Client: The target is the putative transcriptional regulator of the myo-inositol catabolic operon from Sinorhizobium.

Target sequence: MKTSEVTKPPTDVMELKGMFASRSLRLPKQLEQVARLALARPDVIAFGSARSIAAVCSVSPTSVTRLATALGFDSFQDFKLFFQQHLRRTANSETGGCF

Starting nanobody: EVQLVESGGGVVQPGGSLRLSCAASGFTSYVIAMYWYRQAAGIERELIASIYLAGPLKYVDSVKGRFTISRDNSENTMYLQMNSLRAEDTGLYYCARQDFDDDDDDDDDVALPKYWGQGTLVTVSS

The two are predicted to dock like this:
């Protein structure tokens, strides 16, 4: 099969980190604050609300949902799910997954 | 005043190509995402391609491999390269845009972008 994949939203945190490290990407300051939190504390994103995450970053809840959009997620819930899956993946990889 | 203006539509034979452009002017806020939608007669407007601030691209399955969305780094112009056109691609093509500062809204923003062009007609027929 020779079908090329189109560019997708990130599938893991390393892809996400690469997107933020892009030299051509410039985020508004409020979005940048949320992005820094997401990389430092994926658990806060995974289990928070737009309001609680915004409070941690001292930004508006809209800034939290706009970051999700800017990264190509269809919704804030999909953004949260991405981090939940990351945390599950990390736990499975470290323990071997089959317990 | 903010404006999106599409261009490049026209009549083309099946298998042909067109390149659509969407020129943005008057915007003072950061763009979060830009989109192409199409609307065939009697059908709801369909999202067919997206480009997001952080770089991801998305396509609806019916256009994958045939259409390519892109953006001019120097600004305010987005493109849709349309290859291997089929009769079912006939319709009115809209560009749309979502900015960081568009709203404080509500959740309805996620469903539809705030800013829209007037559309450019693409007709694929012999």
């Amino acid at each position: 099969m020779k079908t090329s994949e189109v560019t997708k939203p990130p599938t893991d945190v390393m892809e996400l980190k690469g997107m933020f490290a892009s030299r051509s990407l410039r985020l508004p300051k409020q979005l940048e604050q949320v992005a820094r939190l997401a990389l430092a504390r994926p658990d806060v994103i995974a289990f928070g609300s737009a309001r609680s995450i915004a409070a941690v970053c001292s930004v508006s809840p809209t800034s939290v949902t706009r970051l999700a959009t800017a990264l190509g997620f269809d919704s804030f819930q999909d953004f949260k799910l991405f981090f939940q899956q990351h945390l599950r993946r990390t736990a499975n990889s470290e323990t071997g997954g089959c317990f | 005043e903010v404006q999106l203006v599409e261009s490049g539509g026209g009549v083309v034979q099946p298998g042909g190509s067109l390149r659509l452009s969407c020129a943005a002017s008057g915007f003072t806020s950061y763009v979060i995402a830009m989109y192409w939608y199409r609307q065939a007669a009697g059908i709801e407007r369909e999202l067919i391609a997206s480009i997001y601030l952080a770089g991801p691209l998305k396509y609806v399955d019916s256009v994958k491999g045939r259409f390519t969305i892109s953006r001019d780094n120097s600004e305010n112009t987005m493109y849709l390269q349309m290859n291997s056109l089929r009769a079912e691609d006939t319709g009115l093509y809209y560009c749309a845009r979502q900015d960081f500062d568009d709203d404080d809204d509500d959740d309805d923003d996620v469903a539809l972008p705030k800013y829209w062009g007037q559309g450019t007609l693409v007709t694929v027929s012999s």

Consultant: Every structure and effect here comes from a model that predicts and scores the interface, not from measurement.

Client: Numbering sequentially along each chain, what does the nanobody mutation F100N do?

Consultant: F100 in CDR3 rests against target P28, Q30, L31, S63 and R66. The mutant ranks about level with the start, which remains the running best. N100 keeps P28 and R66 and hydrogen-bonds to the arginine, which binder I32 and D101 now also reach. These gains may offset the lost ring.

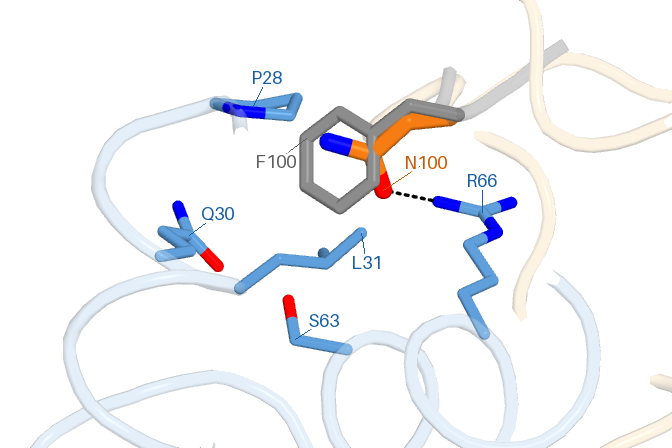
F100N is shown with the old side chain gray, the new one orange, and target P28, Q30, L31, S63 and R66 blue. Dashes in these pictures mark polar contacts in a single prediction; the text counts only contacts that most of the models share.

Client: What about I32L+A54S?

Consultant: I32 in CDR1 contacts target T69 and A70, while A54 in CDR2 touches target L71 and shares a backbone hydrogen bond with A70. The pair scores below the start. No reliable binding arrangement emerges, and the two effects cannot be separated.

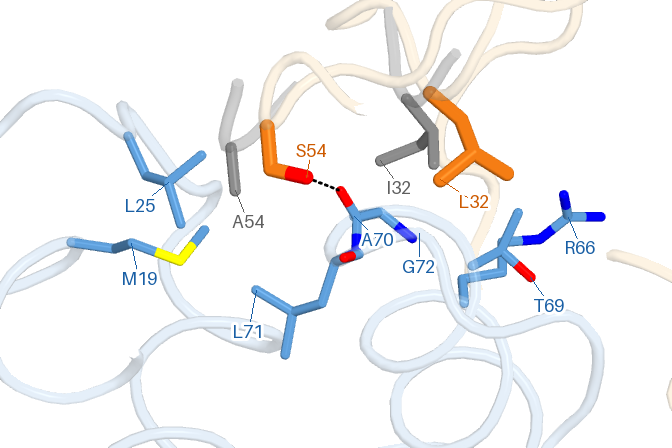
I32L+A54S appears with target T69, A70 and L71.

Client: And K58W+V110H?

Consultant: K58 in CDR2 forms a salt bridge with target D74 and a hydrogen bond to the G72 backbone; V110 in CDR3 only grazes D74. Predicted affinity falls. The new contacts are uncertain. Losing the lysine's charge is a plausible cause, though V110H may contribute.

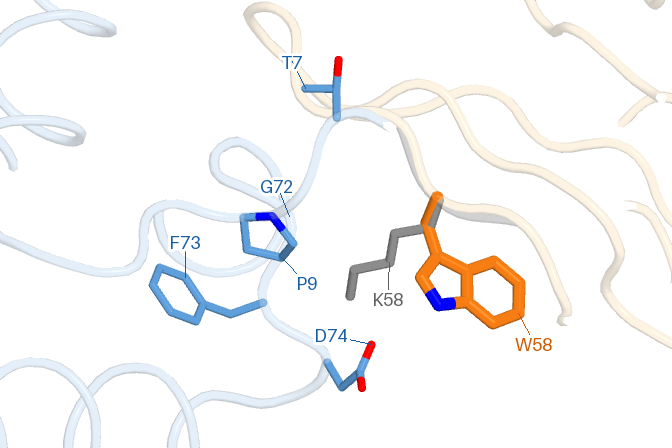
K58W is overlaid on the earlier pose near target G72 and D74.

Client: How does P56D fare?

Consultant: P56 in CDR2 nestles among target K8, P9, M19 and L71. Aspartate is expected to hurt. The model cannot place this mutant with confidence, but a carboxylate probably sits poorly in such nonpolar surroundings.

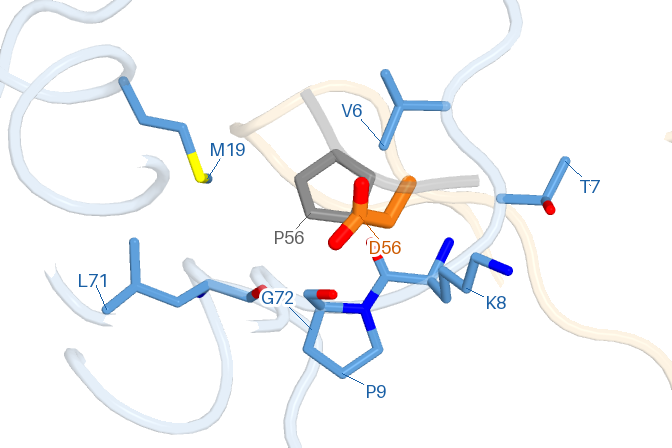
P56D is shown among target K8, P9, M19 and L71.

Client: What happens with Q98W+F100K in CDR3?

Consultant: Q98 brushes target R66, and F100 covers the patch that includes P28, L31 and R66. This mutant comes out behind in the prediction, with no dependable pose. Lysine might repel the arginine, or tryptophan might crowd it.

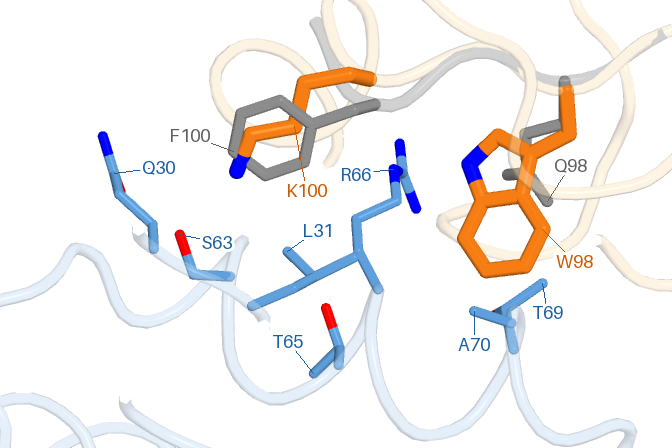
Q98W+F100K is overlaid on the earlier pose near target Q30, L31 and R66.

Client: And L53M?

Consultant: L53 in CDR2 lies against target L25, L27 and A70. The mutant ranks higher and becomes the running best, so what follows carries M53. Methionine keeps target L27 and A70 and trades L25 for P28. Binder I32 also gains target R66, and F100 gains target T62. A flexible, unbranched side chain may let the neighbouring loops settle closer.

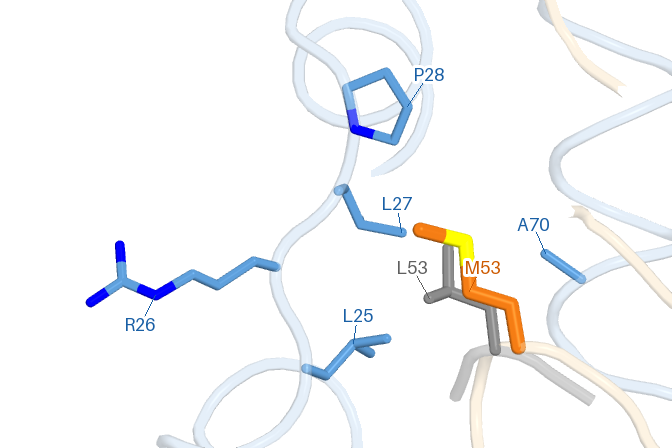
L53M appears beside target L25, L27, P28 and A70.

Client: What does I32L do alone?

Consultant: I32 now contacts target R66, T69 and A70. Predicted affinity falls sharply, and the binder's placement becomes unclear. Since leucine matches isoleucine in size, the fit against this helix probably depends on branching close to the backbone.

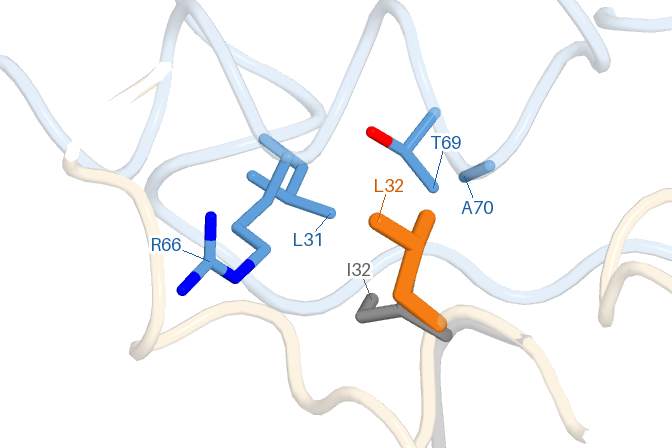
I32L is overlaid on the earlier pose near target R66, T69 and A70.

Client: How about D109Y?

Consultant: D109 in CDR3 makes only glancing contact with target S75 and F76. The mutant scores far below the running best. It has no trustworthy pose, and such light contacts do not explain the drop.

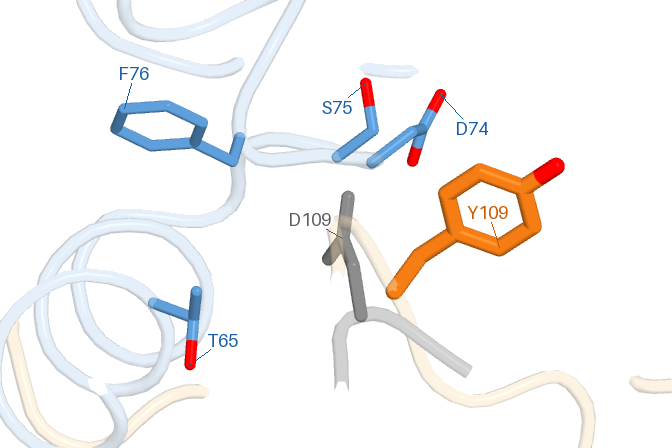
D109Y is shown near target T65, S75 and F76.

Client: And D102Y?

Consultant: D102 in CDR3 is linked to target Q30 by a backbone hydrogen bond. Tyrosine ranks much lower, leaving the interface unresolved. Such a bond need not depend on the side chain, so the bulky ring may instead disturb the loop's shape.

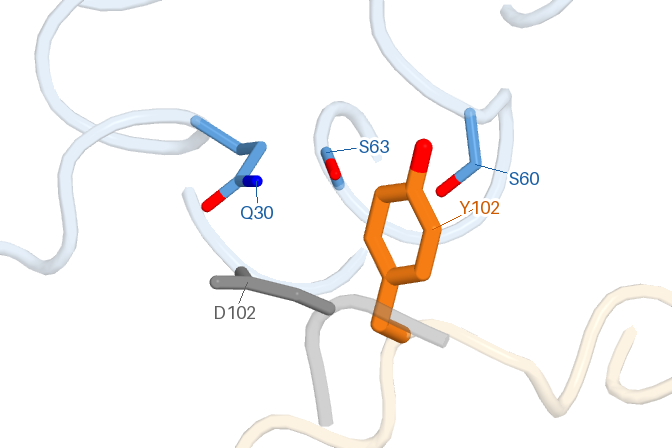
D102Y appears with target Q30, S60 and S63.

Client: What comes of L57T+Q98R?

Consultant: L57 in CDR2 pairs backbone to backbone with target T7, and Q98 leans on target R66. Together the mutations are expected to hurt badly. The geometry is uncertain; two neighbouring arginines could repel, but threonine cannot be ruled out.

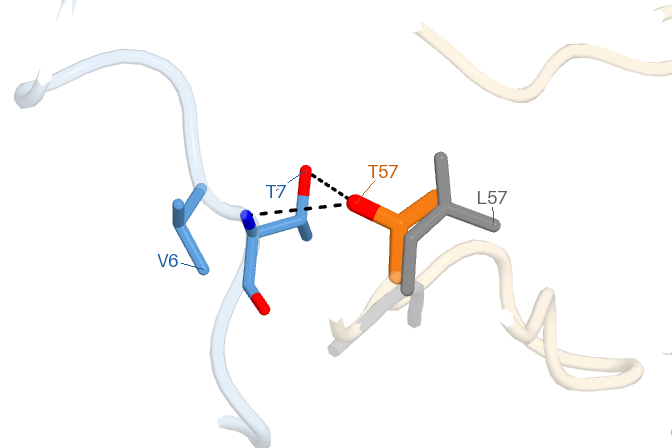
L57T is shown beside target V6 and T7.

Client: What about A54N?

Consultant: A54 sits against target L25 and L71, its backbone bonded to A70. The mutant comes out far behind in the prediction. No convincing complex forms, perhaps because this close approach leaves no room for a larger, polar group.

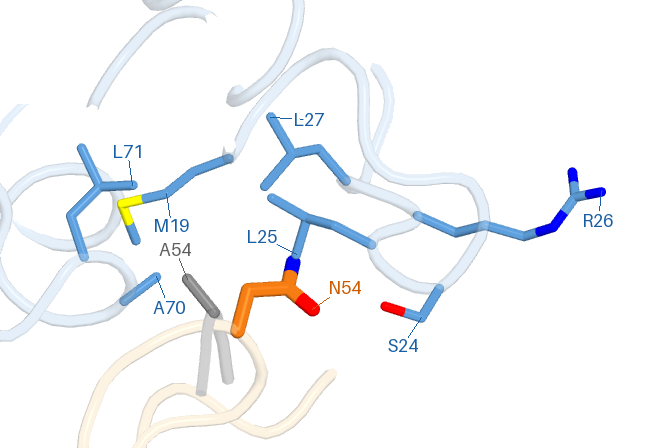
A54N is overlaid on the earlier pose near target L25, A70 and L71.

Client: How does M53F compare?

Consultant: M53 touches target L27, P28 and A70. With phenylalanine, predicted affinity falls steeply, and contacts cannot be assigned. Leucine and methionine both fit here, so a rigid ring is probably the wrong shape despite being hydrophobic.

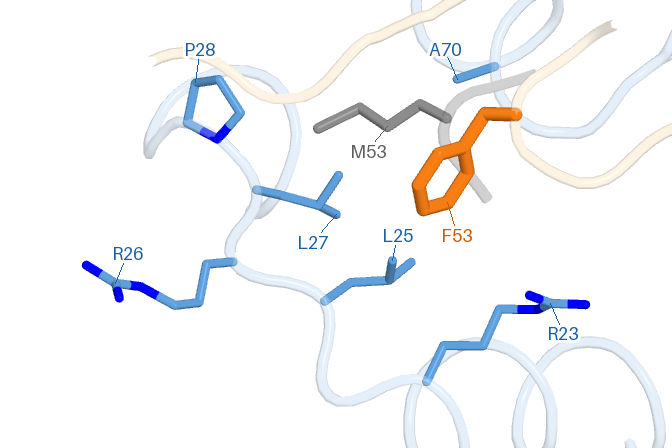
M53F appears among target L25, L27, P28 and A70.

Client: And G55A?

Consultant: G55 in CDR2 just skims target T7. Alanine ranks far lower, without a settled pose. That slight contact explains little, though the loop may need a backbone bend that glycine adopts more easily.

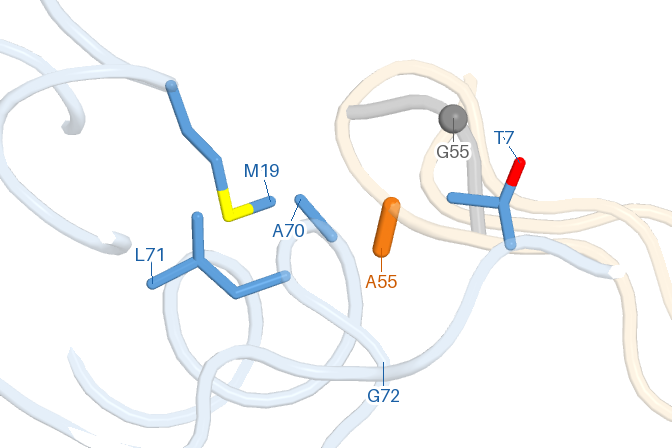
G55A is overlaid on the earlier pose near target T7, L71 and G72.

Client: What does A54G+D106R do?

Consultant: A54 meets target L25, A70 and L71, while D106 in CDR3 has a backbone hydrogen bond with target T62. The pair scores far below the running best and cannot be positioned reliably. Removing the methyl group could loosen CDR2, or reversing the charge could unsettle CDR3.

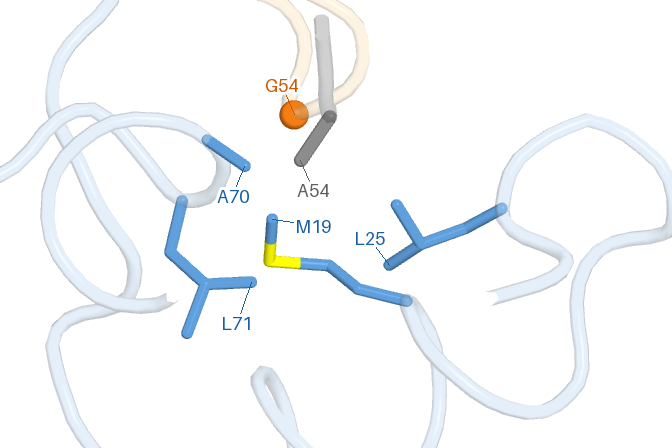
A54G is shown with target L25, A70 and L71.

Client: And I32L+L57T?

Consultant: I32 rests on target R66, T69 and A70, and L57 bonds to the target's T7 backbone. This mutant ranks lower, again with uncertain placement. The contacts do not explain why the loss is milder than with I32L alone.

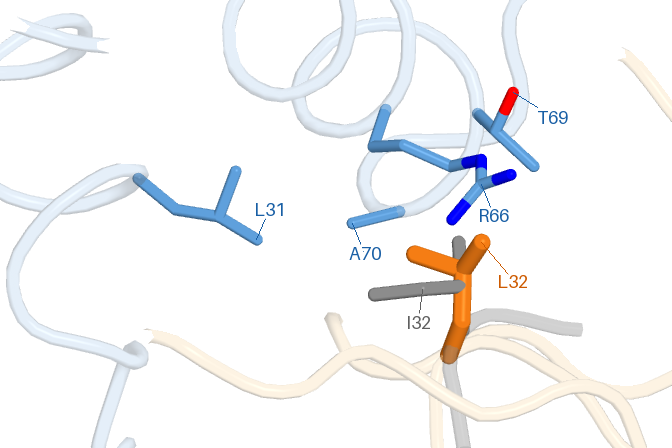
I32L appears beside target R66, T69 and A70.

Client: How about Y30P?

Consultant: Y30 in CDR1 lies against target P28. Proline is expected to hurt greatly. No clear pose results; it may be the loss of the aromatic surface or the constraint on the backbone that matters.

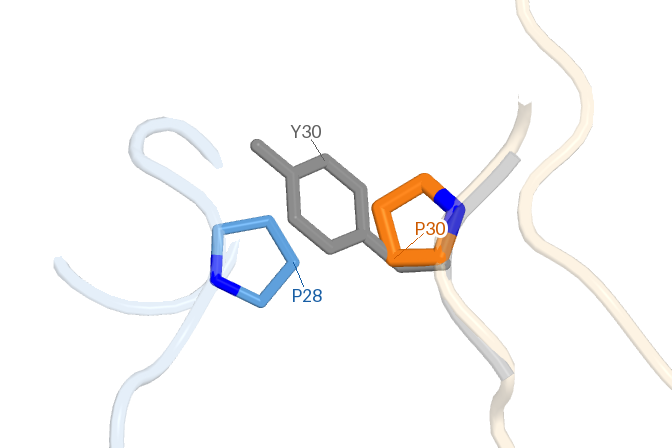
Y30P is overlaid on the earlier pose beside target P28.

Client: What happens with P56V+D109Y?

Consultant: P56 contacts target K8, P9, M19, L71 and G72, while D109 grazes target S75 and F76. Predicted affinity rises greatly, making this the running best. V56 keeps target K8, P9 and G72, and Y109 lightly touches target A50 and T65. Binder M53 gains target L25 and a backbone hydrogen bond with A70.

D109Y alone ranks far lower, so valine makes the difference when Y109 is present, perhaps by freeing the CDR2 backbone while staying nonpolar. Whether P56V would do as well alone is unknown.

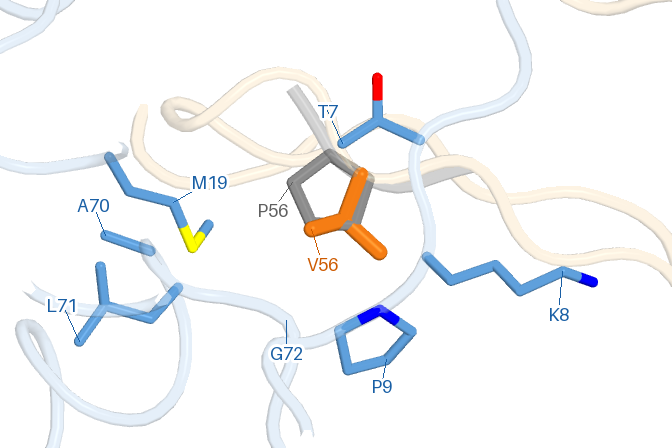
P56V is shown with target K8, P9, M19, L71 and G72.

Client: Which design is best overall?

Consultant: L53M+P56V+D109Y, which ranks far above the start, with moderate confidence in its predicted interface.

Its sequence is: EVQLVESGGGVVQPGGSLRLSCAASGFTSYVIAMYWYRQAAGIERELIASIYMAGVLKYVDSVKGRFTISRDNSENTMYLQMNSLRAEDTGLYYCARQDFDDDDDDDDYVALPKYWGQGTLVTVSS

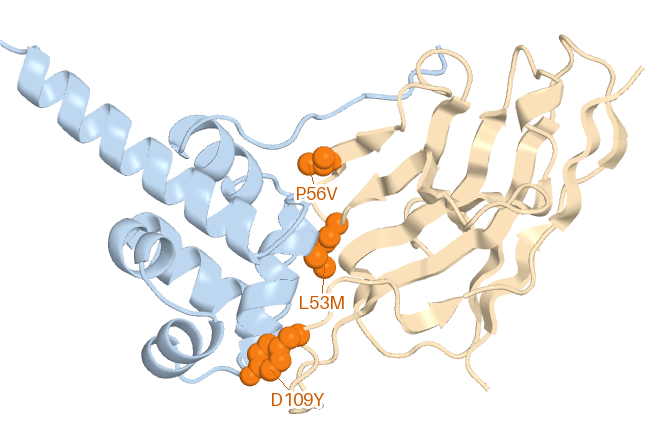
The whole complex shows the target in pale blue, the binder in pale orange, and side chains that differ from the start as orange spheres.

Client: So what does this target want from a binder?

Consultant: The predictions favor a CDR2 whose backbone lies close to the target, with binder positions 53 and 54 hydrogen-bonded to target A70 and position 57 to target T7. They prefer flexible methionine at 53, small alanine at 54, glycine at 55 and, alongside Y109, valine at 56. Binder K58 supplies a positive charge opposite target D74.

In CDR1, they favor tyrosine at 30 against target P28 and isoleucine at 32 against the helix bearing R66, T69 and A70. CDR3 surrounds target R66 with Q98, D99, F100 and a salt bridge from D108, and asparagine serves about as well as phenylalanine at 100 in the starting design.

They argue against a ring at 53, more bulk at 54 or 55, aspartate at 56, leucine at 32, proline at 30, tyrosine at 102, and Y109 without V56. Positive charges near target R66 also look unfavorable, though that evidence comes only from paired mutations.